# Swapping side chains on a minibinder for a DUF2147 protein

The target was a DUF2147 domain-containing protein from unclassified Sulfurimonas.

Target sequence: MRKIFSFFMFLLAYNPISHAGSGEFNDIWLLTRDHILDGKLDPTKKNDEVELSMRLNSHHNKFSGEYAEIKNDSVFIGETYTARGTTLIQFFQYGKTFYVIHNGQKVDNNRYVGTWFAVGNLSGDFELRKK

Starting binder: SFVDPDDIEDMDDEEKQETAEELLKRIQEVKAKLEAMQKSGKASKADVKKLQKQLMEYIKIFLALKDEMGDNEAVVDAAWDLYEAFKIANQLMQ

In silico complex, binder last:
Amino acid sequence: MRKIFSFFMFLLAYNPISHAGSGEFNDIWLLTRDHILDGKLDPTKKNDEVELSMRLNSHHNKFSGEYAEIKNDSVFIGETYTARGTTLIQFFQYGKTFYVIHNGQKVDNNRYVGTWFAVGNLSGDFELRKK
Amino acid sequence: SFVDPDDIEDMDDEEKQETAEELLKRIQEVKAKLEAMQKSGKASKADVKKLQKQLMEYIKIFLALKDEMGDNEAVVDAAWDLYEAFKIANQLMQ
């Protein structure tokens, strides 16, 4: 089983917070999420629209982030990978009482789209867009 | 929980470091249990949910430590081990 060993080795060599100053996720990104219930937009829920301050470990396609305006509320951790010429993304949001899973794909140089799932049978579509 | 997240801001630097390393150890123990369940193919959903709840408690401690210590090596390692543990747990719940 692959362990975090390779991540630790890369972390020691490529500190994600040091930022070597480059990479796709080193900027502010806009995350939007809608809520889908039974295949339709849930009218009882507001769509999320939030800015993330993202940091990329460019050598390993891994990234972390947090809300740009809200300190110590959530941490975002994720990675991208390529399958058959498509760049895919998976990232998690860790909050104090919940977590959210995002799975998606790159649709152009500045955007990822996909679906999200959270505790309580909540789910929907997301867009992660570089500002 | 082995520590109250609200107490972390009052710790000195050595106490914070020890707490971060203990958190990392505990996350790694849960990850190992999830890996064993995945390998065996005999995980009960109730057991996986218990471990998910335990990881949720660790998130509270992790967030408090990150606020106090920033990108301390143990805190960064804990973030990634949480990520891997939740990935396994979610796969087992499918």

However plausible they look, all structures and binding effects here were computed, not measured.

## Step 1: position 52

Tyrosine went in place of Gln52, which hydrogen-bonded from the binder's third helix to the target's Tyr99. Predicted affinity decreased sharply, and the starting design remained the incumbent. The variant had no reliable placement on the target. A rigid ring probably could not reproduce the bond made by the slimmer, flexible amide.

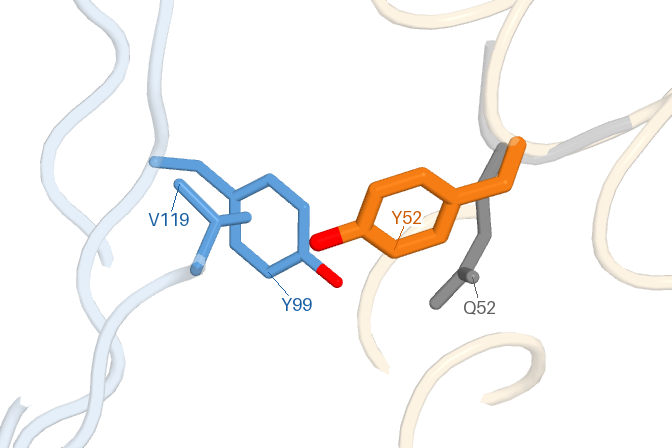
Tyrosine in place of Gln52 near target Tyr99 and Val119, with the old side chain gray, the new one orange and target residues blue. Here and below, any dashes link polar atoms that lie close in one sampled model; only those that persist from model to model count as bonds in the text.

## Step 2: positions 86 and 87

In the fourth helix, histidine replaced Phe86, which lay against the target's Phe92, Tyr94 and Tyr99. Methionine replaced Lys87, which touched target Phe92 and formed a salt bridge with target Glu79. The pair came out behind in the prediction and was dropped. Its docking was uncertain; weaker aromatic packing or the missing positive charge could have been responsible.

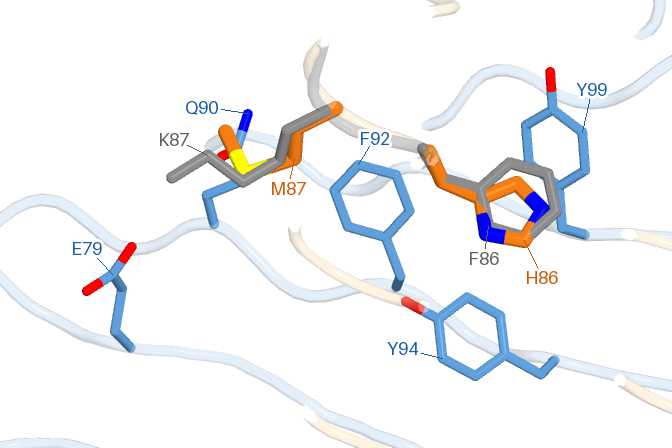
Histidine at 86 and methionine at 87, with target Glu79, Phe92, Tyr94 and Tyr99.

## Step 3: position 63

Glutamate took the place of Leu63, a third-helix residue resting on the target's Val75, Gly95 and Lys96. This was predicted to be very harmful and was discarded. No dependable complex emerged, perhaps because a carboxylate is costly to shield from water where leucine had fitted.

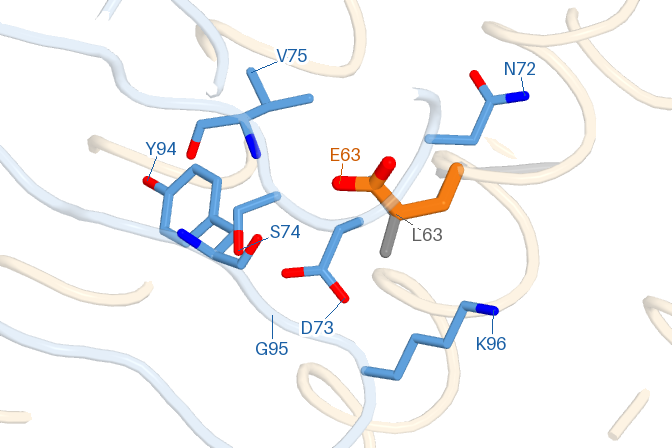
Glutamate at 63, with target Val75, Gly95 and Lys96.

## Step 4: positions 28, 71 and 90

Asparagine replaced both Gln28 and Asp71, neither in steady contact with the target. Glutamate replaced Asn90, which hydrogen-bonded to target Tyr99 and touched target Ile101. The set was predicted to be harmless but no better, so the incumbent stayed. Glu90 kept only the Ile101 contact, and the binder shifted, trading some third-helix contacts for others. The hydrogen bond was apparently dispensable in this combination.

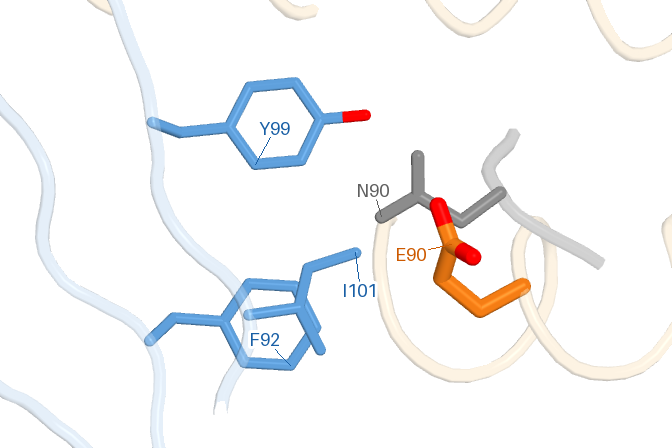
Glutamate at 90, with target Tyr99 and Ile101.

## Step 5: positions 59, 67 and 84

Tyrosine replaced Ile59, which leaned on target Tyr94, and asparagine replaced Asp67, which hydrogen-bonded to target Asn72. Serine replaced Glu84, which had no lasting partner. The modelled interface deteriorated badly, and none was kept. The binding geometry was unresolved. Crowding by the larger ring at 59 was plausible, though untested alone.

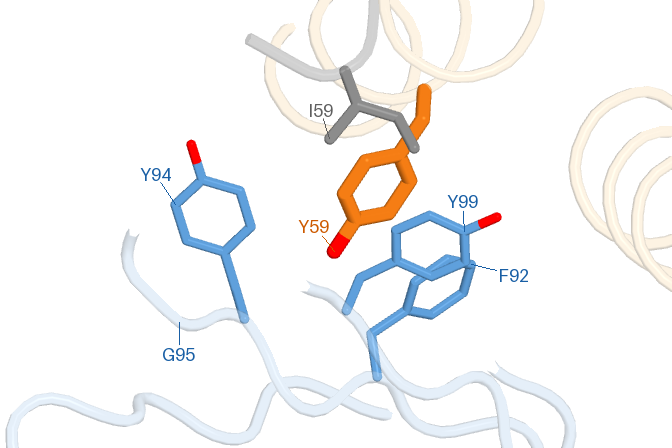
Tyrosine at 59, with target Phe92, Tyr94 and Tyr99.

## Step 6: position 71

Tyrosine went in place of Asp71, a loop residue without a regular target contact. Predicted affinity was essentially unchanged, and the incumbent stood. Tyr71 hydrogen-bonded to the target's Glu66, which also gained a salt bridge with the binder's Lys66. Exposed polar contacts may add little because water competes for them.

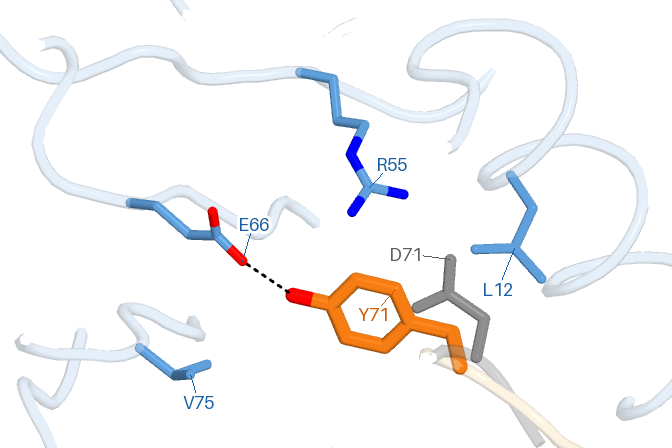
Tyrosine at 71, with target Arg55, Glu66 and Val75.

## Step 7: position 83

Histidine replaced Tyr83 in the fourth helix. The tyrosine had lain across the target's Ile77, Gly78, Glu79 and Phe92, with a hydrogen bond to Glu79 and a backbone hydrogen bond to Tyr94. The variant came out far ahead in the prediction and became the incumbent.

His83 left Gly78 but packed against Ile77, Phe92 and Tyr94, and hydrogen-bonded to both Glu79 and Tyr94. The binder shifted, pairing its Lys66 with target Glu66, though also bringing its Glu84 near the like-charged Glu79. The smaller ring, with two nitrogens available for hydrogen bonding, probably let the helix settle better against these strands.

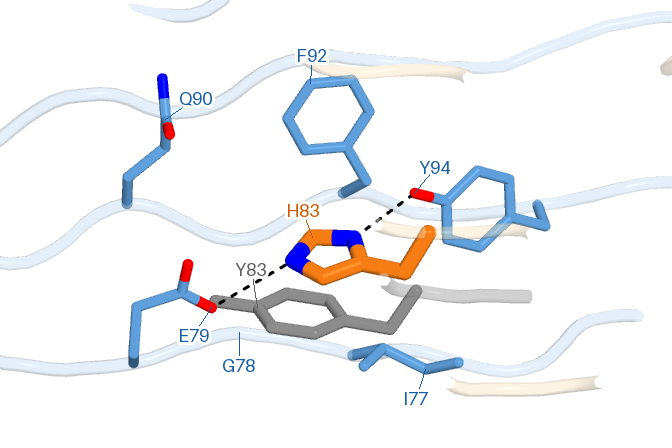
Histidine at 83, with target Ile77, Glu79, Phe92 and Tyr94.

## Step 8: positions 67 and 90

Glutamate replaced Asp67, which now formed a salt bridge with target Lys71 besides bonding to Asn72. Histidine replaced Asn90, which now only grazed target Tyr99 and Ile101. The pair was predicted to be helpful, and both were carried forward. Glu67 kept only packing against Asn72, while His90 rested on Ile101. Better coverage of that isoleucine, or glutamate's greater preference for helices, might have outweighed the lost polar bonds.

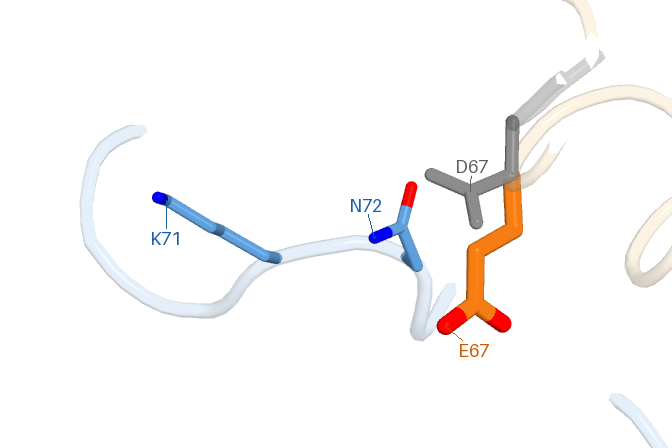
Glutamate at 67, with target Lys71 and Asn72.

## Step 9: positions 73, 82 and 86

Arginine replaced Glu73, which had no stable target contact. Valine replaced Leu82, which touched target Tyr94, and glutamine replaced Phe86 on the target's aromatic patch. Predicted affinity decreased steeply, so the incumbent was retained. Val82 no longer reached Tyr94, Gln86 lost Phe92, and the binder's Met56 came away from Tyr99. Thinner nonpolar coverage of these rings was a likely cause.

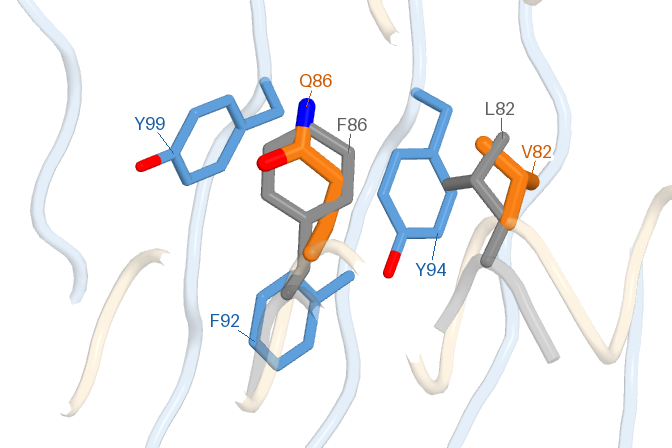
Valine at 82 and glutamine at 86, with target Phe92, Tyr94 and Tyr99.

## Step 10: positions 63 and 67

Methionine replaced Leu63, then touching target Ser74, Gly95 and Lys96, and arginine replaced Glu67, beside target Asn72. The pair fell far behind in the prediction and was set aside. With no trustworthy docking, the cause stayed open: methionine may have fitted poorly, or arginine may have been repelled by the target's Lys71.

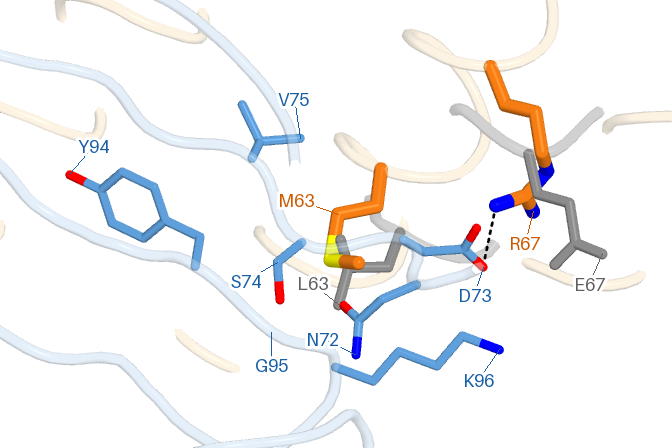
Methionine at 63 and arginine at 67, with target Asn72, Ser74, Gly95 and Lys96.

## Step 11: positions 60 and 83

Leucine replaced Lys60, which brushed target Lys96, and glutamate replaced His83, the partner of target Glu79 and Tyr94. The modelled interface deteriorated severely, and neither swap survived. The variant could not be positioned reliably. An acid facing Glu79, with no ring to cover Phe92, was the likelier culprit.

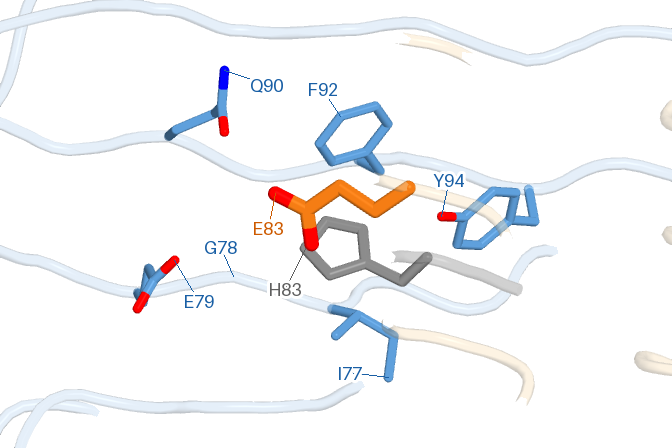
Glutamate at 83, with target Glu79, Phe92 and Tyr94.

## Step 12: positions 63 and 86

Isoleucine replaced Leu63, beside target Gly95 and Lys96, and lysine replaced Phe86, among the target's aromatic rings. Together they were predicted to be highly harmful and were rejected. No convincing arrangement was found. Isoleucine branches closer to the backbone than leucine, and lysine brought charge to a nonpolar patch; either might have spoiled the fit.

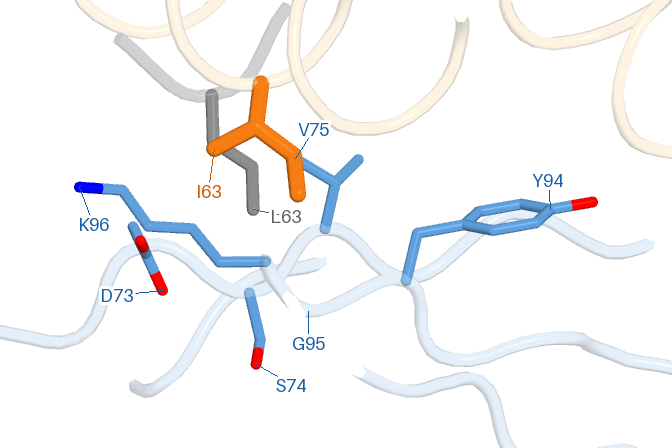
Isoleucine at 63, with target Ser74, Val75, Gly95 and Lys96.

## Step 13: positions 66 and 83

Histidine replaced the binder's Lys66, salt-bridged to the target's Glu66, and tyrosine returned in place of His83, which bonded to target Glu79 and Tyr94. Predicted affinity decreased greatly, leaving the incumbent in place. The binder moved, His66 touched target Val75 without the salt bridge, and Tyr83 lacked the Tyr94 contacts. This agreed with step 7, although the swap at 66 may have contributed.

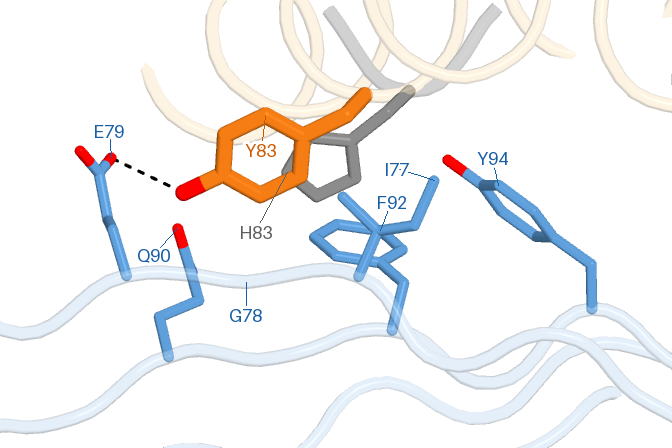
Tyrosine at 83, with target Ile77, Gly78, Glu79 and Phe92.

## Step 14: positions 67, 81 and 86

Glycine replaced Glu67, next to target Asn72; histidine replaced Asp81, which had no steady partner; and isoleucine replaced Phe86, on target Phe92, Tyr94 and Tyr99. This set came out far behind in the prediction and was abandoned. Its placement was doubtful. Glycine can loosen a helix and isoleucine lacks a flat ring, but no single swap could be blamed.

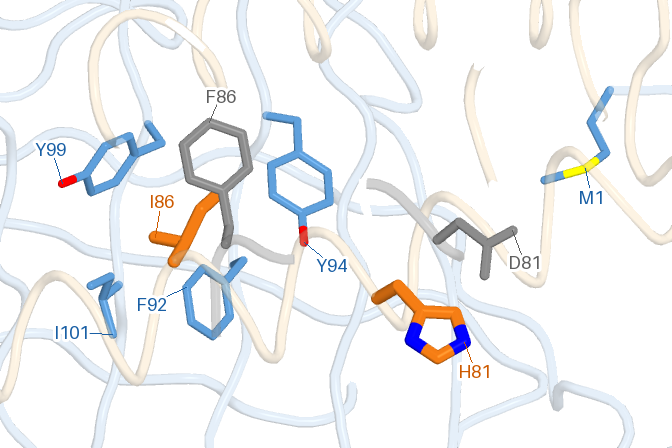
Histidine at 81 and isoleucine at 86, with target Met1, Phe92, Tyr94 and Tyr99.

## Step 15: positions 26, 76 and 87

Lysine replaced Arg26 and histidine replaced Val76, neither consistently touching the target. Glutamate replaced Lys87, the salt-bridge partner of target Glu79. The modelled interface deteriorated greatly, and the incumbent held. His76 skimmed target Met9, while Glu87 put its negative charge near Glu79. Repulsion there may have driven the accompanying shift, in which His83 lost its bond to Glu79 and Phe86 left target Phe92.

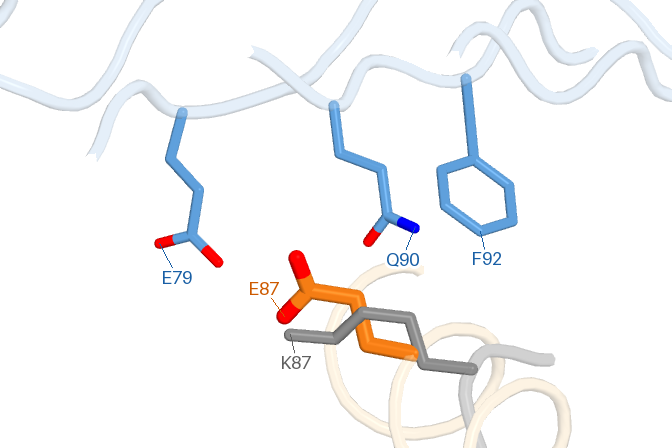
Glutamate at 87, with target Glu79 and Phe92.

## Step 16: position 81

Tyrosine went in place of Asp81, a fourth-helix residue with no persistent target contact. The swap was predicted to be very harmful and was not kept. Tyr81 found no steady partner either, so the contacts did not explain the result.

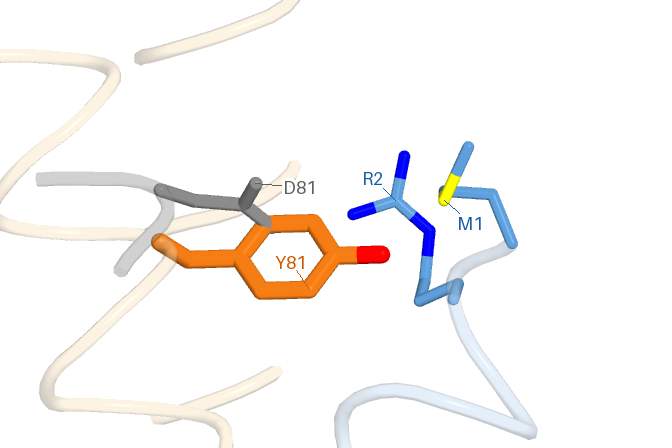
Tyrosine at 81, with target Met1 and Arg2.

## Step 17: positions 12, 79 and 89

Serine replaced Asp12 and leucine replaced Ala89, both without regular target contacts. Glycine replaced Ala79, which grazed target Ile77. Predicted affinity increased, and all three entered the incumbent. Gly79 lightly touched target Ile17 and Ile77, and Leu89 brushed target Tyr99. The binder's Leu63 regained target Val75, while its Met56 lost Thr97 and Phe98. These modest rearrangements offered no clear explanation.

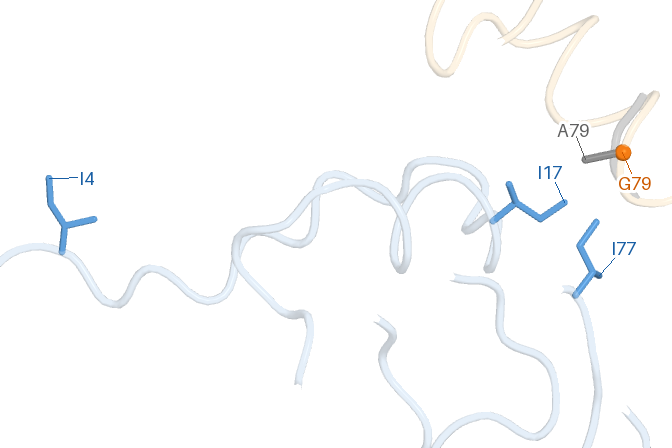
Glycine at 79, with target Ile17 and Ile77.

## What the predictions favor

The best design carried Ser12, Glu67, Gly79, His83, Leu89 and His90, and came out far ahead of the start, with a confidently modelled interface.

Final binder: SFVDPDDIEDMSDEEKQETAEELLKRIQEVKAKLEAMQKSGKASKADVKKLQKQLMEYIKIFLALKEEMGDNEAVVDAGWDLHEAFKILHQLMQ

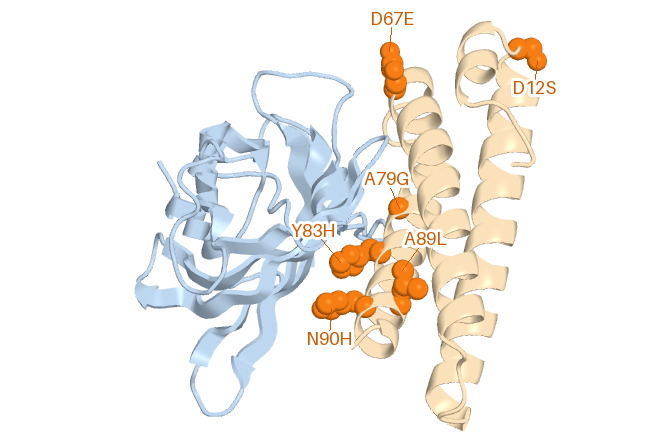
The final complex, with the target pale blue, the binder pale orange and changed side chains as orange spheres.

The binder's third and fourth helices carried the interface. The predictions favored histidine at 83, linking target Glu79 and Tyr94; glutamine at 52, bonding to target Tyr99; and leucine at 63, against target Val75, Gly95 and Lys96. Evidence from combined swaps also supported phenylalanine at 86 on the aromatic patch, positively charged lysine at 87 beside Glu79, and Glu67 together with His90. The binder's Met56, Ile59, Phe62 and Trp80 supplied further nonpolar packing, though none was varied alone.

The predictions argued against acids at 63, 83 or 87, tyrosine at 52, 81 or 83, and giving up Phe86. For this target, they favored well-fitted nonpolar side chains over its rings and suitable partners for Glu79, while extra exposed polar bonds brought no clear gain.